User: The target is a NUDIX domain-containing protein from Niallia taxi.

Target sequence: MNEVFGEKVTNSHYCYRKDVYAVTLLEGKVMTVLNSHGHYFLPGGGVEVGESNLDCLAREVLEETGYTLEKAKYIGNASNYFTSLKNNPIHNDGYFYLTSIGECVQNPMETEYCMEWVDVKKSLSLLIHSHHVWAVKKAALKNL

Starting nanobody, numbered sequentially: EVQLVESGGGLVQAGGSLRLSCVASGITLSRRQLAWYRQPPGNERDWVATIIRGVTSYADSVKGRFTVSRDNAKNTLYLQMNSLEPEDTATYYCWDLSEQIWGQGTLVTVSS

Co-folded model of the target and the binder:
Amino acid sequence: MNEVFGEKVTNSHYCYRKDVYAVTLLEGKVMTVLNSHGHYFLPGGGVEVGESNLDCLAREVLEETGYTLEKAKYIGNASNYFTSLKNNPIHNDGYFYLTSIGECVQNPMETEYCMEWVDVKKSLSLLIHSHHVWAVKKAALKNL
Amino acid sequence: EVQLVESGGGLVQAGGSLRLSCVASGITLSRRQLAWYRQPPGNERDWVATIIRGVTSYADSVKGRFTVSRDNAKNTLYLQMNSLEPEDTATYYCWDLSEQIWGQGTLVTVSS
Repeated sequence: MNEVFGEKVTNSHYCYRKDVYAVTLLEGKVMTVLNSHGHYFLPGGGVEVGESNLDCLAREVLEETGYTLEKAKYIGNASNYFTSLKNNPIHNDGYFYLTSIGECVQNPMETEYCMEWVDVKKSLSLLIHSHHVWAVKKAALKNL
Repeated sequence: EVQLVESGGGLVQAGGSLRLSCVASGITLSRRQLAWYRQPPGNERDWVATIIRGVTSYADSVKGRFTVSRDNAKNTLYLQMNSLEPEDTATYYCWDLSEQIWGQGTLVTVSS
């Protein structure tokens, strides 16, 4: 079942984005990325033309954290409606995967993000997007 | 429909070389995260090498001796194995992250 978060403003023109995200759990922590504004996100990003979900996920995790993936299991789809910092209405259509990371093979290419392992319980209050919180809860509580 | 087929295995003396191939059908290998694994007789499957876009990485036990590469025109993943040791004896498998599928494997036997 598709979950929807945020408040959709009637008659607003939302910019649609299909994103994929990794929920990587290890020893009671979840892998996050922290931007320069102090916002926590799950690793991930927008799917490019001609790119499958898992090709995108592998690329985004590599770019943001420097790690490869070993496994990915689809855990669900959830949308988040929000207004960006530039007042743009966004419909983030997120596809979430429970992942295991492989090797660190390079420094992250995204200089704006810092990868951080965050305690799962703390992440629920730190992650800025509601559908990221939902995905962590789903992965952690169900032991998927 | 989607298949990975390994070839190039065989019997080789220690110090020798082999090149393994993994030909894909039903998918295009470009831009994918692809890997080689091996399963020594009576043991679990071990990671050998990974390629994602132009970035490669290797297990410590094969670093400097093995090279992974991809030929997009032939839709083929390669593993060049040099300076082979008896400990390299295993069935070698290719793996595609996006489909999460294995090939059937190709046996490499390195005699002393």

Advisor: All structures and binding effects here are computed by a model, not measured.

User: Is changing the binder's threonine 50 to valine bad news for binding?

Advisor: No, predicted binding rises. In CDR2, Thr50 only grazes the target's Thr68, whereas Val50 packs against it. Swapping a hydroxyl for a methyl probably improves the fit. This becomes the template.

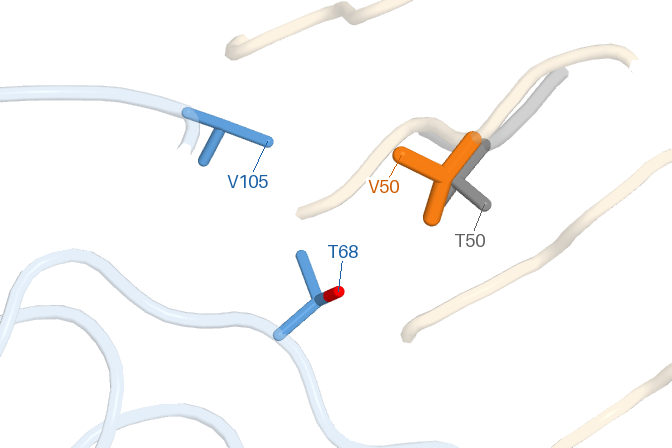
Threonine 50 to valine near Thr68 and Val105, with the old side chain gray, the new orange and target residues blue. In every panel, a dashed line is a polar contact in that particular model; the text follows the consensus of the predictions, so the two can differ.

User: Does leucine 97 to isoleucine weaken or strengthen the grip?

Advisor: It greatly weakens the predicted grip. This CDR3 residue still touches the target's Leu69 and adds Lys71, so the contacts don't explain the loss. Leu97 stays.

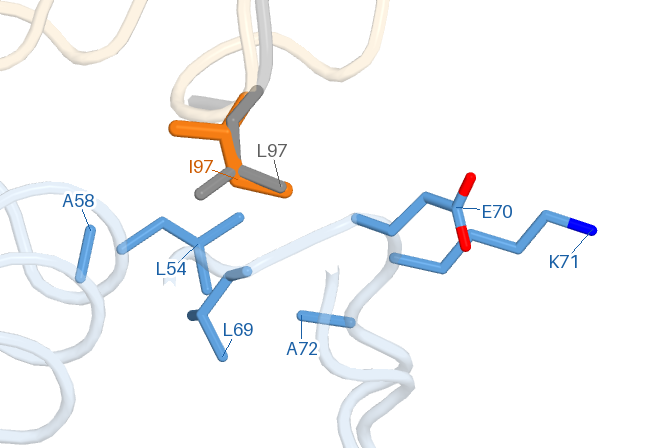
Leucine 97 to isoleucine, with target Leu69 and Lys71.

User: With serine 57 to glycine, is the binder less sticky?

Advisor: No, it is predicted to be stickier. Position 57 in CDR2 largely lets go of the target's Val105, but the binder's Val55 gains Leu62 and Gln106, and its Arg31 hydrogen-bonds to the Val49 backbone. Glycine may let the loop settle better. This is the new template.

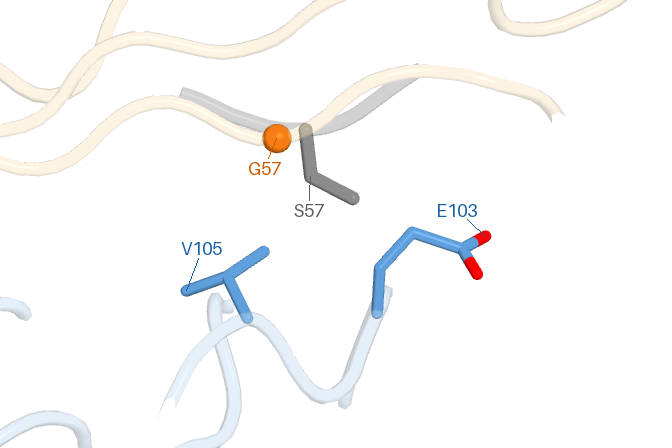
Serine 57 to glycine, with target Glu103 and Val105.

User: How does serine 98 to lysine compare with the template in affinity?

Advisor: It falls short in the predictions. Ser98 in CDR3 hydrogen-bonds to the target's Asp55, while lysine rests against Ser52 and Leu54, forming no salt bridge. The lost bond probably matters, and Ser98 stays.

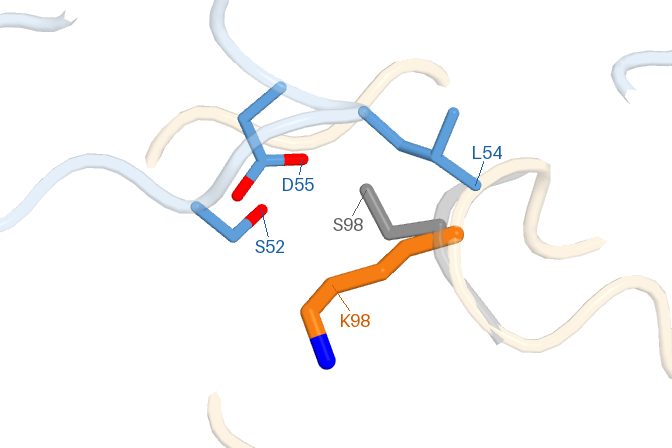
Serine 98 to lysine, with target Ser52, Leu54 and Asp55.

User: Where does arginine 53 to aspartate stand?

Advisor: Behind the template in predicted binding. Arg53 in CDR2 forms a salt bridge with the target's Glu51 and packs on Arg59, despite their like charges. Aspartate seems too short for lasting contact. The binder's Arg31 trades its Val49 bond for a salt bridge with Glu48. The change is dropped.

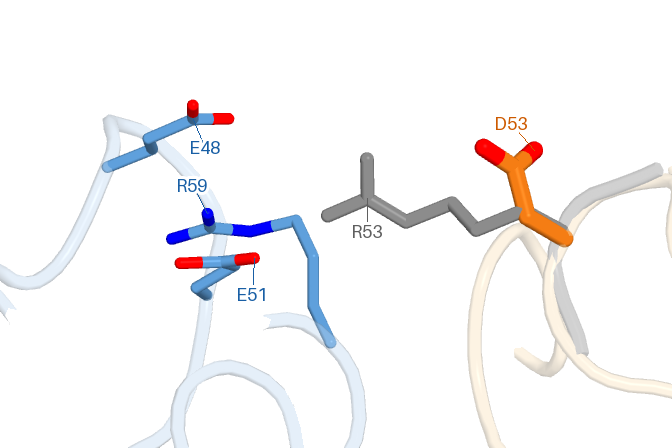
Arginine 53 to aspartate, with target Glu48, Glu51 and Arg59.

User: Is valine 50 to leucine, with serine 98 to asparagine, bad news?

Advisor: Yes, predicted binding suffers badly. Leu50 keeps the target's Thr68 and adds Val105, while Asn98 keeps a hydrogen bond to Asp55 and adds Ser52 and Leu54. These gains don't explain the drop, and neither change can be blamed alone. Neither is kept.

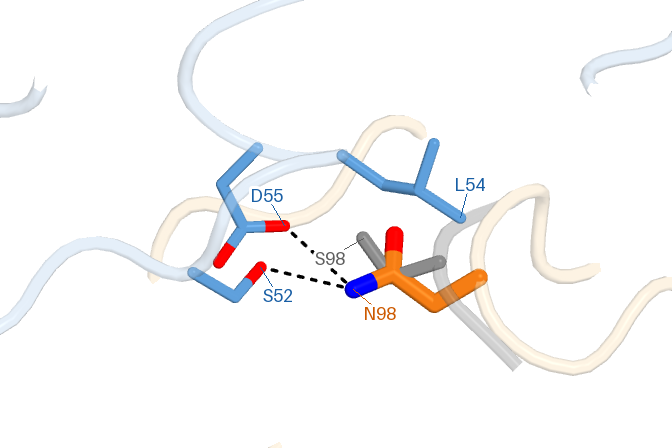
Serine 98 to asparagine, with target Ser52, Leu54 and Asp55.

User: Does glutamine 33 to valine loosen or tighten the hold?

Advisor: It loosens the modelled hold considerably. Gln33 in CDR1 packs on the target's Thr68 and Leu69 and hydrogen-bonds to the Leu69 backbone. Valine's side chain cannot make that bond, and the residue contacts Asp55 and Ala58 instead. The binder's Ile52 and Val55 also lose packing, suggesting a shifted pose. Gln33 stays.

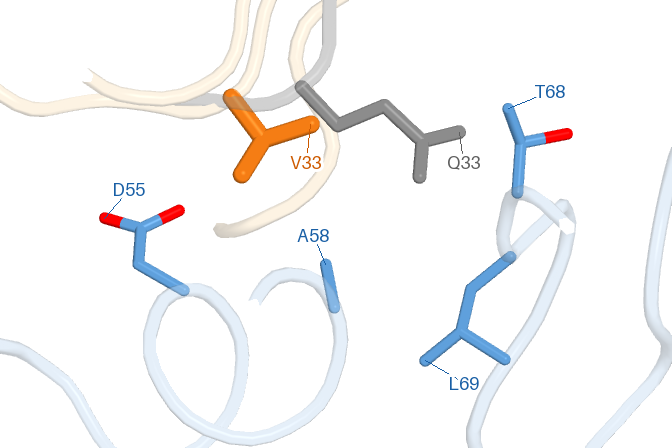
Glutamine 33 to valine, with target Asp55, Ala58, Thr68 and Leu69.

User: Is the binder less sticky with glutamine 33 to tryptophan?

Advisor: Yes, far less in the predictions, and no reliable binding arrangement emerges. The bulky ring probably cannot reproduce glutamine's fit against the target's Thr68 and Leu69. The template stands.

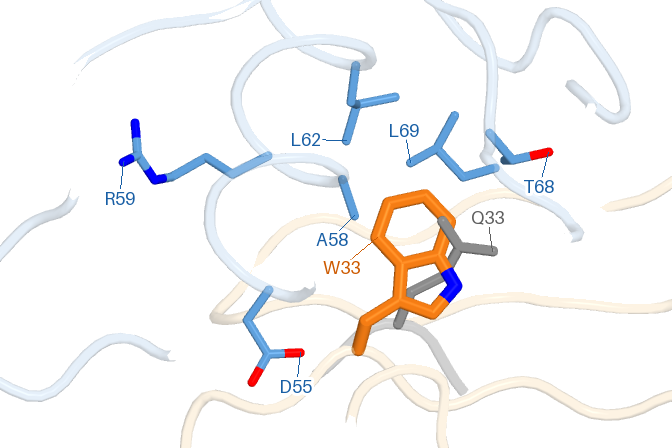
Glutamine 33 to tryptophan, with target Thr68 and Leu69.

User: How does arginine 31 to lysine compare?

Advisor: It closely matches the template's predicted affinity. Both hydrogen-bond from CDR1 to the backbone of the target's Val49, so either long, positive side chain seems to serve. Arg31 is retained.

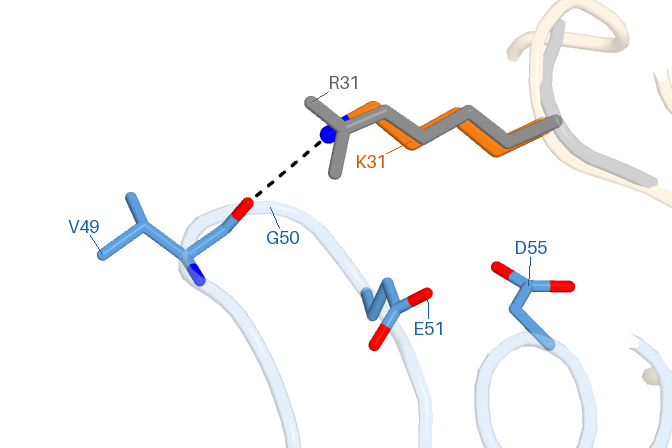
Arginine 31 to lysine, with target Val49.

User: Where does arginine 53 to isoleucine, with leucine 97 to phenylalanine, stand?

Advisor: Ahead in predicted binding, making it the template. Ile53 gives up the salt bridge to the target's Glu51 but packs on Arg59 without charge repulsion. Phe97 extends beyond Leu69 to Leu54, Ala58, Glu70 and Ala72, a largely nonpolar patch between helix and strand.

The binder's Arg32 gains a salt bridge with Asp55, and its Tyr37 and Gln100 gain hydrogen bonds to Glu70, though Arg31, Gln33 and Val55 each lose a contact. Neither change can take the credit alone.

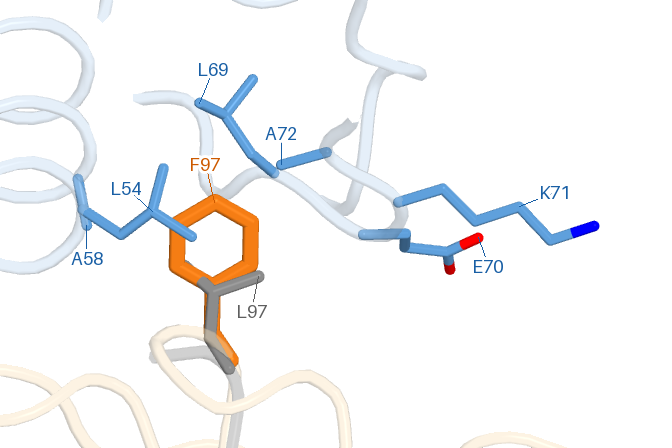
Leucine 97 to phenylalanine, with target Leu54, Ala58, Leu69, Glu70 and Ala72.

User: Is phenylalanine 97 to proline bad news?

Advisor: Yes, predicted binding drops sharply, with no trustworthy pose. Proline likely cannot cover the target's patch around Leu69 and may distort CDR3. Phe97 stays.

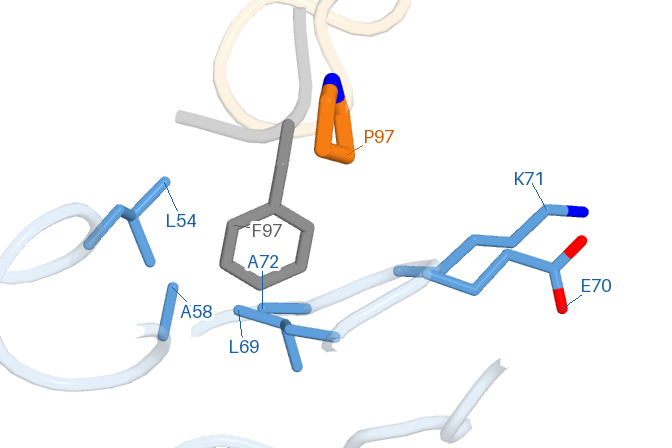
Phenylalanine 97 to proline, with target Leu54, Ala58 and Leu69.

User: Does glycine 57 to alanine weaken or strengthen the grip?

Advisor: Neither, the predicted grip is essentially unchanged. Alanine packs on the target's Val105, which glycine only brushes, so a methyl apparently fits without adding much. Gly57 is kept.

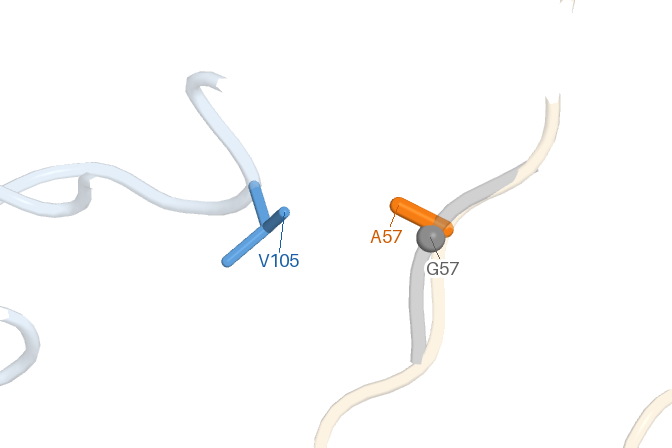
Glycine 57 to alanine, with target Val105.

User: Does glutamine 100 to threonine make the binder less sticky?

Advisor: Yes, according to the model. Gln100 in CDR3 hydrogen-bonds to the backbone of the target's Glu70 and Ala72 and packs on Lys71 and Ala72. Threonine, probably too short, holds no stable contact, and the binder's Tyr37 loses its bond to Glu70. Gln100 stays.

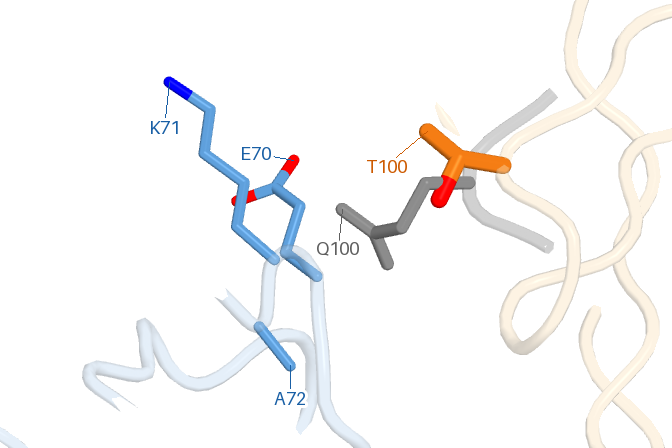
Glutamine 100 to threonine, with target Glu70, Lys71 and Ala72.

User: How does glycine 57 to tryptophan compare in affinity?

Advisor: It falls far short in the predictions, and its placement is uncertain. There is probably no room for such a large ring beside the target's Val105. The change is discarded.

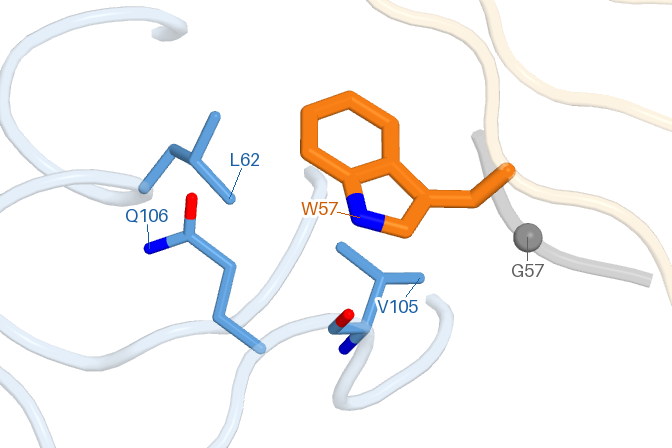
Glycine 57 to tryptophan, with target Leu62, Val105 and Gln106.

User: Where does isoleucine 53 to valine, with glycine 57 to serine, stand?

Advisor: Behind the template in predicted binding. The shorter Val53 loses the target's Arg59, while Ser57 packs on Val105. Serine already trailed glycine here, so either change could contribute. Neither is kept.

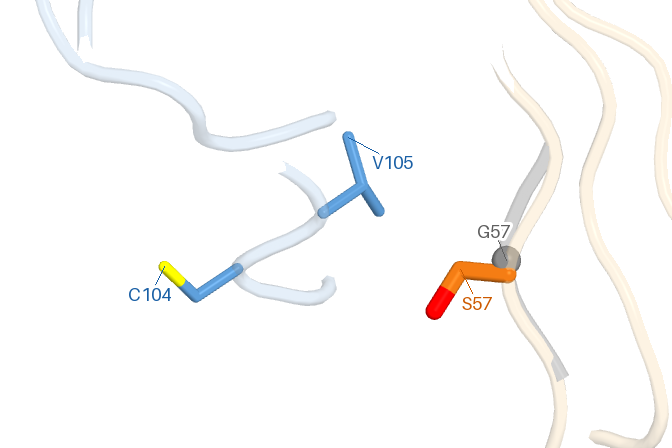
Glycine 57 to serine, with target Cys104 and Val105.

User: Is phenylalanine 97 to histidine bad news?

Advisor: Yes, predicted binding suffers greatly. Histidine keeps only the target's Leu69, and the binder's Gln100 stops packing on Ala72. A smaller, polar ring seems to suit this greasy patch poorly. Phe97 stays.

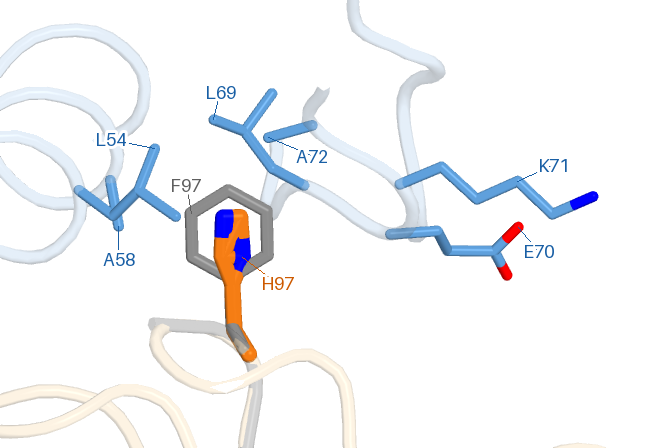
Phenylalanine 97 to histidine, with target Leu54, Ala58, Leu69 and Ala72.

User: Which design is best overall?

Advisor: The one carrying Val50, Ile53, Gly57 and Phe97. It is predicted to bind far better than the start, with a confidently modelled interface.

Its sequence: EVQLVESGGGLVQAGGSLRLSCVASGITLSRRQLAWYRQPPGNERDWVAVIIIGVTGYADSVKGRFTVSRDNAKNTLYLQMNSLEPEDTATYYCWDFSEQIWGQGTLVTVSS

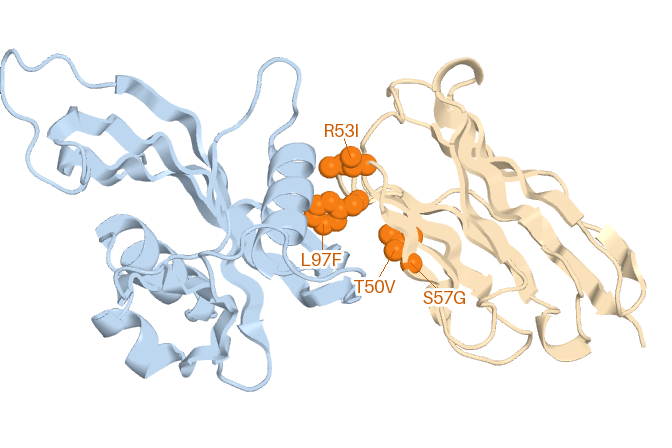
The final complex, with the target pale blue, the binder pale orange and changed side chains as orange spheres.

User: What does this target want from a binder?

Advisor: The predictions favor nonpolar packing flanked by hydrogen bonds. Phenylalanine at binder position 97 covers the target's Leu54, Ala58, Leu69 and Ala72. Glutamines at 33 and 100 reach the backbone of the strand from Leu69 to Ala72, while Ser98 and Arg32 engage Asp55.

In CDR2, they favor valine at 50 against Thr68, glycine or alanine at 57 beside Val105, and isoleucine at 53 against Arg59, although that was adopted only alongside Phe97. Position 31 accepts arginine or lysine.

They argue against replacing either glutamine with a short, branched residue, and against tryptophan at 33 or 57, aspartate at 53, lysine at 98, and isoleucine, proline or histidine at 97. Extra contacts alone do not ensure better predicted binding.